The target was RaiA, a ribosome-associated translation inhibitor from Candidatus Wolfebacteria; the sequence used may represent one domain of it. The binder was an antibody Fv, aimed at a site spanning a face of the target's β-sheet and the neighbouring lysine-rich helix.

Target sequence: MDMQINIKATNLELTPAIREYIEIKIGSLKRFLKRFEDKSEIEVFVEIARTTRHHHKGNVFYAEVTFSIGKKIFRAEHSDWNIRVAIDRVKDKLQEEIKKYKETKLKITKLK

Starting Fv: VH: QVQLQESGPGLVAPSQSLSITCTVSGFSYNPGGVNWVRQPPGKGLEWLGMIWSNGSTKYNSALKSRLSISKDNSKSQVFLKMNSLHTDDTARYYCARLQSFYLAYWGQGTTLTVSS VL: DIVLTQSPASLSASVGETVTITCRASGNIDVDLAWYQQKQGKSPQLLVYYVKYLADGVPSRFSGSGSGTQYSLKINSLQPEDFGSYYCQHSYDFPWTFGGGTKLEIK

The two are predicted to dock like this:
Amino acid sequence: MDMQINIKATNLELTPAIREYIEIKIGSLKRFLKRFEDKSEIEVFVEIARTTRHHHKGNVFYAEVTFSIGKKIFRAEHSDWNIRVAIDRVKDKLQEEIKKYKETKLKITKLK
Amino acid sequence: QVQLQESGPGLVAPSQSLSITCTVSGFSYNPGGVNWVRQPPGKGLEWLGMIWSNGSTKYNSALKSRLSISKDNSKSQVFLKMNSLHTDDTARYYCARLQSFYLAYWGQGTTLTVSS
Amino acid sequence: DIVLTQSPASLSASVGETVTITCRASGNIDVDLAWYQQKQGKSPQLLVYYVKYLADGVPSRFSGSGSGTQYSLKINSLQPEDFGSYYCQHSYDFPWTFGGGTKLEIK
């Protein structure tokens, strides 16, 4: 299974360092997606942004990740003071949701 | 924090068309995972459809022929359009945003009345 | 389309009681079921997802269960803030649909 990661940056420079950070962090989800699907490739959409307005002092950086496996859609978003922390939080949210989804299927089987 | 706000015409005559706008404020310049849900007065929730970041859409089967969802990334807006309005289309219209498969973030809704 | 049938359609209960609301699907929806709470005059709020996981800030007196075509939401020891309407919703296949709702009123 390979991940094709598409990154869009808005009001924020997509430096090589930030691109590499996204690819490593979001790419780490690949291990949790094995056994979901026999398909070889997943298309992942990442958006990172800096707000142009300071409505909420503190959390000026935004990250969002969306991907599909068959009919299943996983999406999360997070805002933070630090773009790398925002990316970390999105990865953690998606990892936990994948894990909960898998665990629920196992527990439903056992309850029968 | 991501916020959603609906705006629409309020009152529309039968047989005309509806356009309701969902403004996704704050941080998103490519709104995706946006769903439309309506609620007639005193009644339950009805899913209308959704749009993803790449522009793909899915629609309620019964309304598909009258319904379209589109977006304008430069304005961070998602649009619900519905043709050939009936009085039965009177409802509160919500936009809501996905966390995975569920609607975690909701706007306050906007009321549409279809009346002569 | 998968139809979700909630029961009861309405119910009256006192503070401190335990109630159960059911959601029956016309076909298998696996684990792709959520519950929403809507207080009068307000937008719906996510309560439960993936059948049994509580959304952030939802008290532990709420619990969800079920599998296949039969699902339940249980509210232990009702509080005044729990009165309102409850909707199940599936995301198993398109179109997504909501149940007809259950109105929970104070006795």
């Amino acid at each position: 299974m390979d991940m094709q990661i598409n990154i869009k940056a808005t009001n924020l420079e997509l430096t090589p360092a930030i691109r590499e950070y996204i690819e490593i962090k979001i790419g780490s989800l690949k291990r949790f997606l094995k056994r979901f699907e026999d398909k070889s490739e997943i298309e992942v959409f990442v958006e990172i942004a800096r707000t142009t307005r300071h409505h909420h002092k503190g959390n000026v950086f935004y990250a969002e990740v969306t991907f599909s496996i068959g009919k299943k859609i996983f999406r999360a978003e997070h805002s933070d003071w630090n773009i790398r922390v925002a990316i970390d939080r999105v990865k953690d949210k998606l990892q936990e949701e994948i894990k909960k989804y898998k665990e629920t299927k196992l527990k439903i089987t056992k309850l029968k | 924090q991501v916020q959603l706000q609906e705006s629409g015409p309020g009152l529309v005559a039968p047989s005309q068309s509806l356009s309701i706008t969902c403004t996704v404020s704050g941080f998103s310049y490519n709104p995706g995972g946006v769903n439309w849900v309506r609620q007639p007065p005193g009644k339950g929730l009805e899913w209308l459809g959704m749009i993803w970041s790449n522009g793909s859409t899915k629609y309620n089967s019964a309304l598909k022929s009258r319904l379209s969802i589109s977006k304008d990334n430069s304005k961070s807006q998602v649009f619900l359009k519905m043709n050939s309005l009936h009085t039965d289309d009177t409802a509160r219209y919500y936009c809501a945003r996905l966390q995975s498969f569920y609607l975690a973030y909701w706007g306050q809704g906007t009321t549409l009345t279809v009346s002569s | 389309d998968i139809v979700l049938t909630q029961s009861p359609a309405s119910l009256s209960a006192s503070v401190g009681e335990t109630v159960t609301i059911t959601c029956r699907a016309s076909g298998n929806i696996d684990v792709d079921l959520a519950w929403y709470q809507q207080k009068q005059g307000k937008s719906p709020q996510l309560l439960v997802y993936y059948v049994k996981y509580l959304a952030d800030g939802v008290p532990s007196r709420f619990s969800g269960s079920g599998s296949g075509t039969q699902y339940s939401l249980k509210i232990n020891s009702l509080q005044p803030e729990d009165f309102g309407s409850y909707y199940c919703q599936h995301s198993y296949d398109f179109p997504w649909t909501f149940g007809g709702g259950t109105k929970l009123e104070i006795k």

Structures and effects on binding were all computed, so they are plausible estimates rather than measurements. Binder residues carry HC (heavy chain) or LC (light chain), numbered sequentially along each chain; residues without either tag belong to the target. Each round mutated the template, meaning the best design up to that point, and was compared with it.

## Round 1

HC S53T, HC R97K and LC D30Q together were predicted to diminish binding sharply. No reliable complex emerged. HC R97 had formed salt bridges with E64 and E77 and hydrogen-bonded to Y62, LC D30 had paired with K105, and HC S53 had only grazed E64. Lysine offers fewer hydrogen-bond donors than arginine and glutamine lacks aspartate's charge, so either change may have mattered.

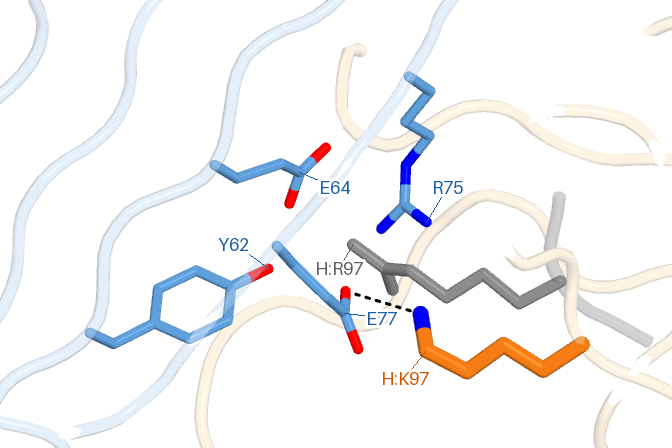
HC R97K near Y62, E64, R75 and E77, with the old side chain gray, the new one orange and target residues blue. Here and below, any dashes link polar atoms that lie close in one sampled model; the text goes by what most predictions agree on, which may be fewer bonds.

## Round 2

With LC Y50F, LC V51I and LC F94Y, predicted binding diminished. LC F50, in CDR-L2, still lay against K100 and Y101 but lost the tyrosine's contact with E97. LC I51 only brushed T104, where valine had packed, and LC Y94 made no consistent contact. A looser fit along the helix was a possible cause.

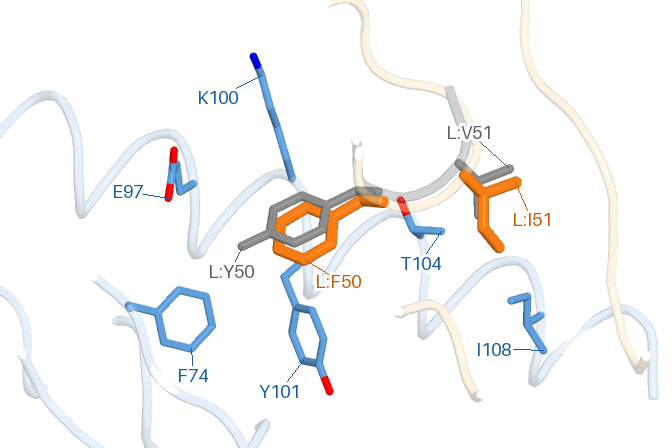
LC Y50F and LC V51I beside E97, K100, Y101, T104 and I108.

## Round 3

The combination of HC F101N, LC Y53F and LC Y92H was predicted to diminish binding. In CDR-H3, HC N101 gave up the phenylalanine's packing on F74 and Y101 but hydrogen-bonded to the I73 backbone. LC F53 stayed on K100 and, lacking a hydroxyl, lost the bond to E103. LC position 92 remained peripheral. No single loss could be assigned the blame.

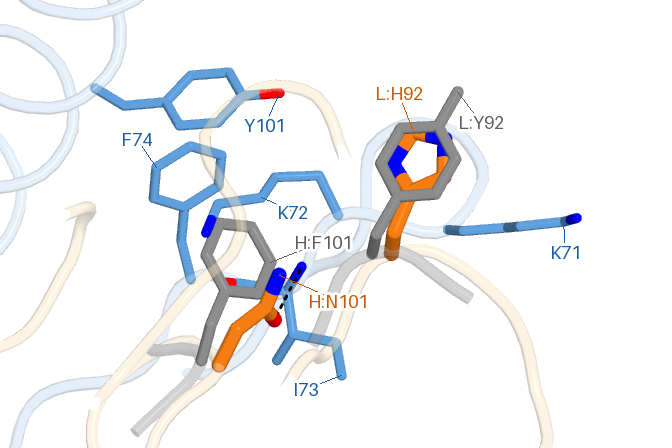
HC F101N and LC Y92H with K71, K72, I73, F74 and Y101.

## Round 4

Introducing LC D32Y, LC Y50N and LC Y53K diminished predicted binding. The placement of the Fv became uncertain. The mutations removed the LC D32 salt bridge to K72 and two rings that had rested on the helix. The new lysine may also have been unwelcome beside K100.

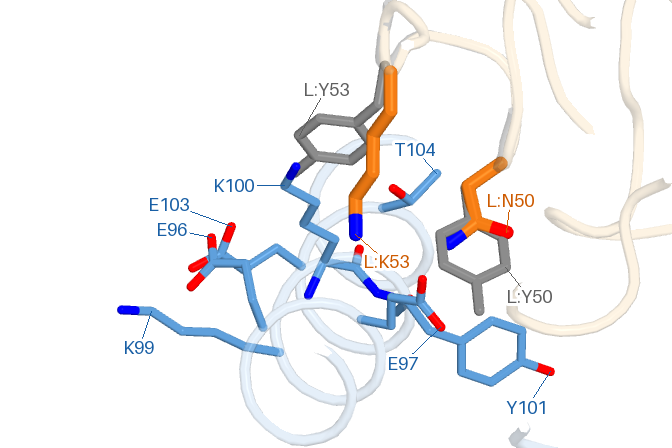
LC Y53K and LC Y50N laid onto the template's pose, near E97, K100, Y101 and E103.

## Round 5

HC Y29R alone was predicted to diminish binding greatly. The CDR-H1 tyrosine had packed on T10 and A49, and the variant had no dependable pose. A flexible, charged side chain probably replaced the flat ring poorly, especially with the target's K8 and R50 nearby.

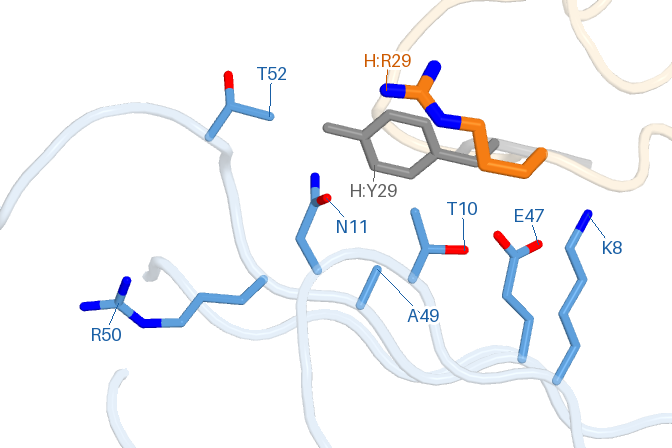
HC Y29R among K8, T10, E47, A49 and R50.

## Round 6

The framework mutation LC Y49E sharply diminished predicted binding. The tyrosine had hydrogen-bonded to K100. Glutamate could in principle pair with that lysine, but no convincing complex was modelled. Loss of the ring's bulk and reach, or repulsion from E97, may have outweighed any attraction.

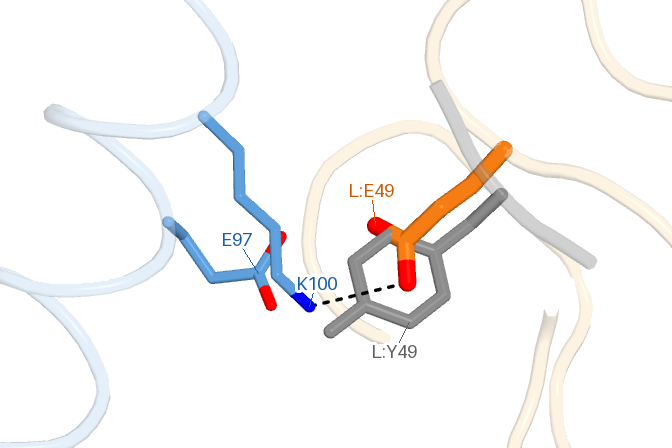
LC Y49E next to E97 and K100.

## Round 7

LC Y53T was predicted to diminish binding. The tyrosine had packed on K100 and hydrogen-bonded to E103, whereas the threonine variant could not be placed with confidence. Threonine retains a hydroxyl but is much shorter, which suggested that the ring's reach mattered.

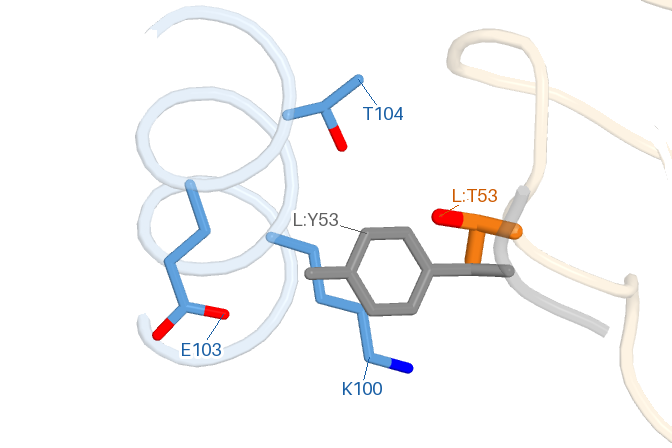
LC Y53T facing K100, E103 and T104.

## Round 8

Predicted binding diminished with HC G33L, LC Y49G and LC Y92G. HC L33, in CDR-H1, packed on I73 and R75, where glycine had scarcely reached the target. However, LC G49 lost the bond to K100, LC G92 lost faint contacts with K71 and K72, and HC Y29 left A49. Removing two rings may have masked any benefit from the leucine.

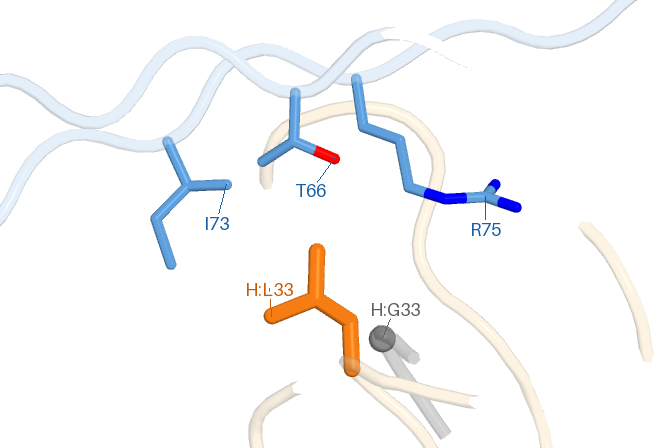
HC G33L over T66, I73 and R75.

## Round 9

Pairing HC G33E with LC Y50P was predicted to diminish binding severely. No trustworthy pose remained. Proline removed the ring that had covered E97, K100 and Y101, and may have distorted CDR-L2. The glutamate was close to both R75 and the like-charged E64, so its contribution was unclear.

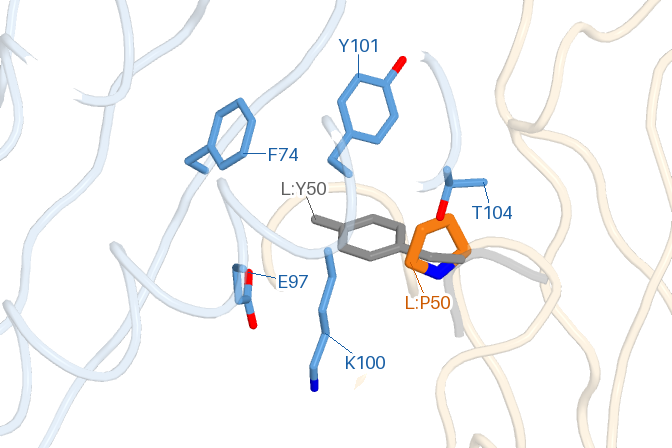
LC Y50P beside F74, E97, K100, Y101 and T104.

## Round 10

HC G33W with LC Y92F was predicted to boost binding. This variant became the template. Where glycine had only grazed R75, tryptophan packed on T66, I73 and R75 and hydrogen-bonded to E64, although HC N30 lost its bond to E47. A broad indole with an NH donor suits such a partly polar sheet surface. Since LC F92 stayed as peripheral as the tyrosine, HC W33 was the likelier contributor, though it was not tested alone.

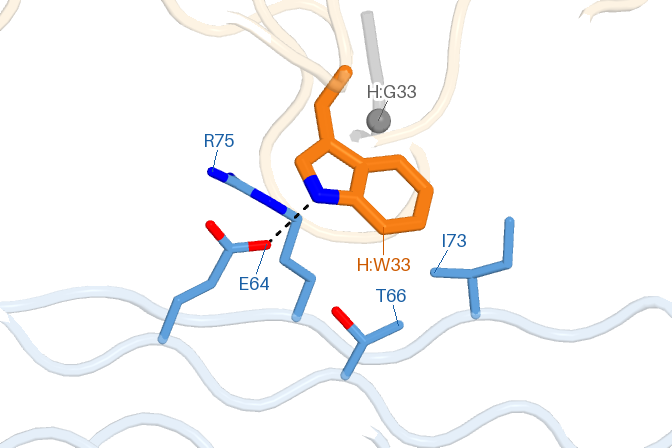
HC G33W against E64, T66, I73 and R75.

## Round 11

On its own, LC K52L boosted predicted binding. The lysine had packed on T104 but brought its positive charge close to K107. Leucine packed on both, and the LC Y50 backbone gained a hydrogen bond to T104. Replacing repulsion with nonpolar contact probably explained the gain, and the mutation was carried forward.

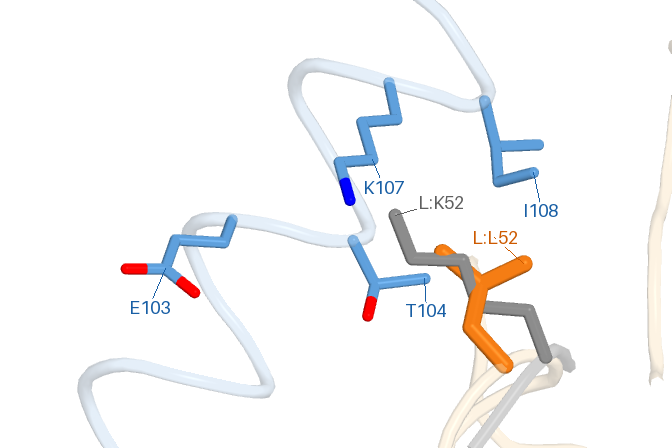
LC K52L alongside E103, T104, K107 and I108.

## Round 12

Together, HC F27Y, HC Q99G and HC F101N were predicted to boost binding. All three entered the template. HC Y27 packed on Y62 as before. HC G99 gave up a hydrogen bond to E97, and HC N101 traded packing on K72, I73, F74 and Y101 for a backbone-to-backbone bond with I73. Elsewhere, HC W33 reached F45 and LC D30 bonded to Y101. The contacts did not clearly explain the gain, and HC F101N had also appeared in the unfavorable round 3.

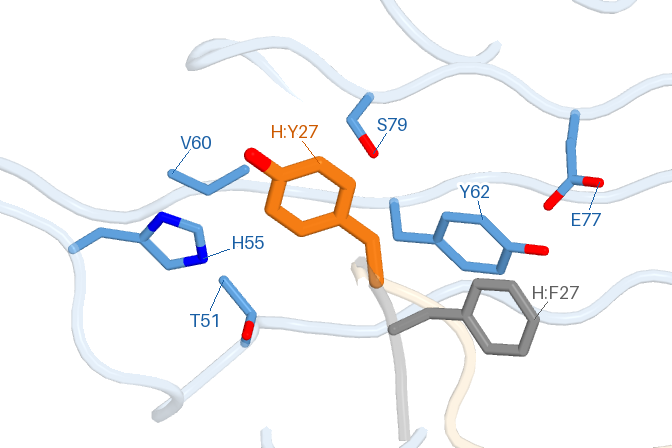
HC F27Y near T51, Y62, E77 and S79.

## Round 13

HC L98F, HC Y105D and LC D93K diminished predicted binding. HC F98 kept the leucine's packing on I73 and backbone bond to R75. HC D105 put a negative charge near E77, which tyrosine had merely brushed, and LC K93 lost the aspartate's salt bridge to K71. HC S100 also lost its bond to E97. The two charge changes were the most plausible causes.

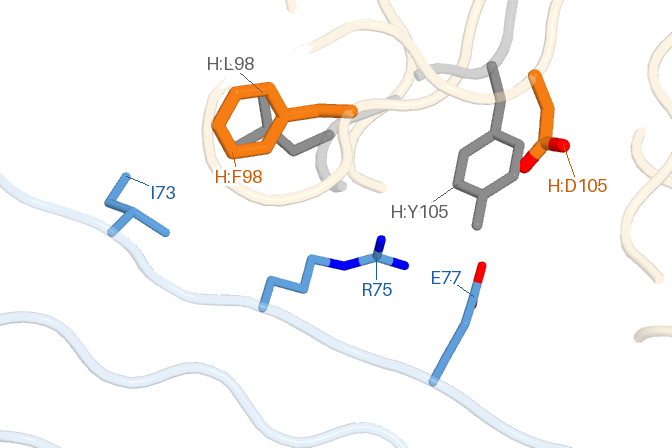
HC L98F and HC Y105D with I73, R75 and E77.

## Round 14

A boost in binding was predicted for LC Y53F, LC F92Y and LC F94Y. They were kept, which restored the original LC Y92. LC F53 packed on K100 and E103 without the former hydrogen bond, while LC Y92 and LC Y94 made only faint contact. On the sheet, HC N30 gained K8, HC W52 gained F45 and HC W33 bonded to T66. The benefit may have been indirect, since LC Y53F and LC F94Y had each been part of an earlier unfavorable set.

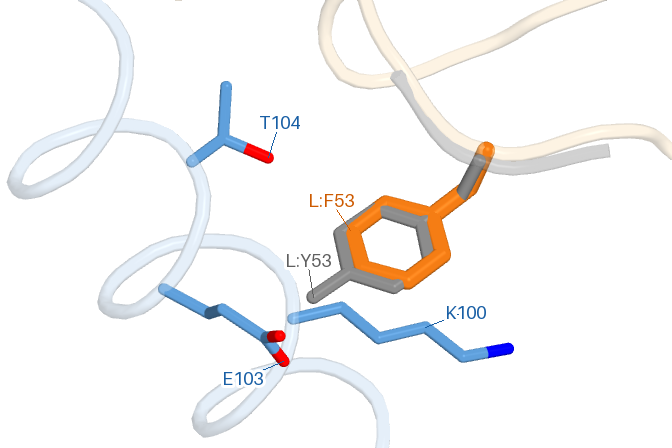
LC Y53F beside K100, E103 and T104.

## Round 15

The set HC M50Y, HC R97Y and HC N101L was predicted to diminish binding markedly. HC Y97 packed on and hydrogen-bonded to E77, but lost the arginine's links to Y62, E64 and R75. HC Y50 lost methionine's slight contact with I73, and HC L101 touched E97 instead of I73. As in round 1, a large drop accompanied removal of the arginine, although other mutations came with it both times.

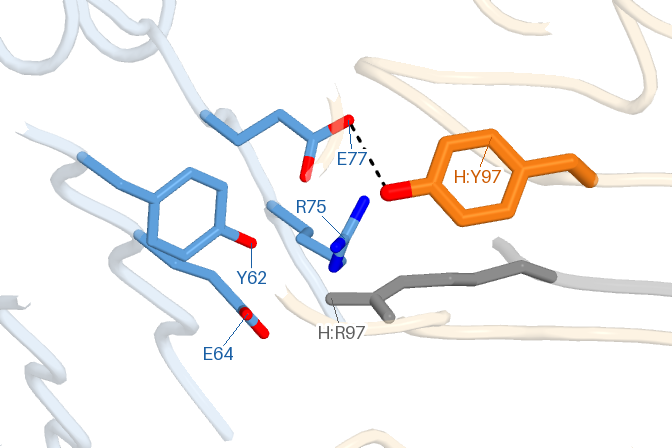
HC R97Y among Y62, E64, R75 and E77.

## Round 16

With HC Y102D and LC D30R, binding was predicted to diminish. HC D102 lost the tyrosine's hydrogen bond to E97. LC D30 had bridged K72 and K105 and bonded to Y101, whereas arginine made none of these links and sat near the like-charged K105. Both mutations appeared mismatched to the local charge.

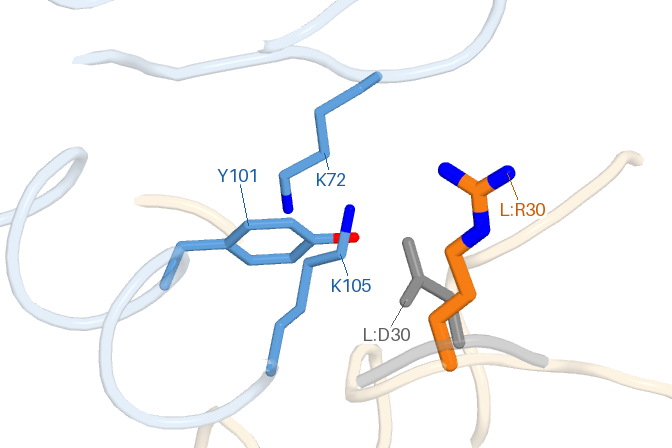
LC D30R near K72, Y101 and K105.

## The overall best design

The round 14 variant was the best, with a confidently modelled interface and predicted binding far above that of the starting Fv. It carried HC F27Y, HC G33W, HC Q99G, HC F101N, LC K52L, LC Y53F and LC F94Y.

Final Fv: VH: QVQLQESGPGLVAPSQSLSITCTVSGYSYNPGWVNWVRQPPGKGLEWLGMIWSNGSTKYNSALKSRLSISKDNSKSQVFLKMNSLHTDDTARYYCARLGSNYLAYWGQGTTLTVSS VL: DIVLTQSPASLSASVGETVTITCRASGNIDVDLAWYQQKQGKSPQLLVYYVLFLADGVPSRFSGSGSGTQYSLKINSLQPEDFGSYYCQHSYDYPWTFGGGTKLEIK

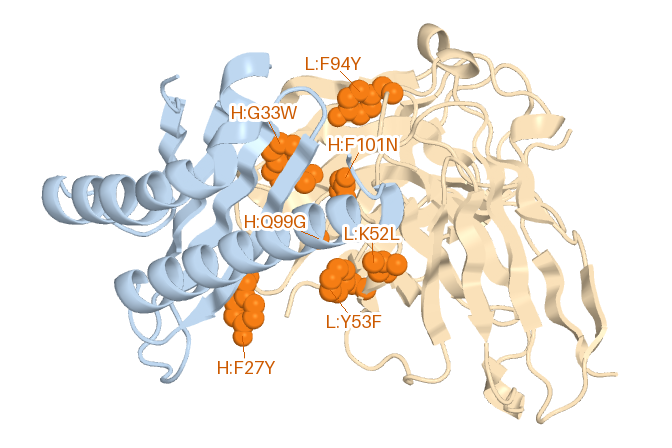
The final complex, with the target pale blue, the binder pale orange and side chains that differ from the start as orange spheres.

## What the target wants

On the sheet, the predictions favored aromatic side chains: HC Y29 on T10 and T51, HC Y27 on Y62, and HC W33 across F45, T66, I73 and R75. They also favored keeping HC R97 to engage E64 and Y62.

Along the helix, they favored rings at LC 49, 50 and 53 around K100, with tyrosine or phenylalanine serving at LC 53. Nonpolar LC V31, LC V51 and LC L52 covered the stretch from T104 to I108, and hydroxyls on HC S100 and HC Y102 met E97. Aspartates at LC 30, 32 and 93 paired with the target's K71, K72 and K105.

The predictions argued against positive charges facing those lysines or K107, acids near E77 or E97, and replacing the rings at HC 29 or LC 49, 50 and 53 with small or charged residues. Only HC 29 and LC 49, 52 and 53 were tested singly, so the other preferences remained more tentative.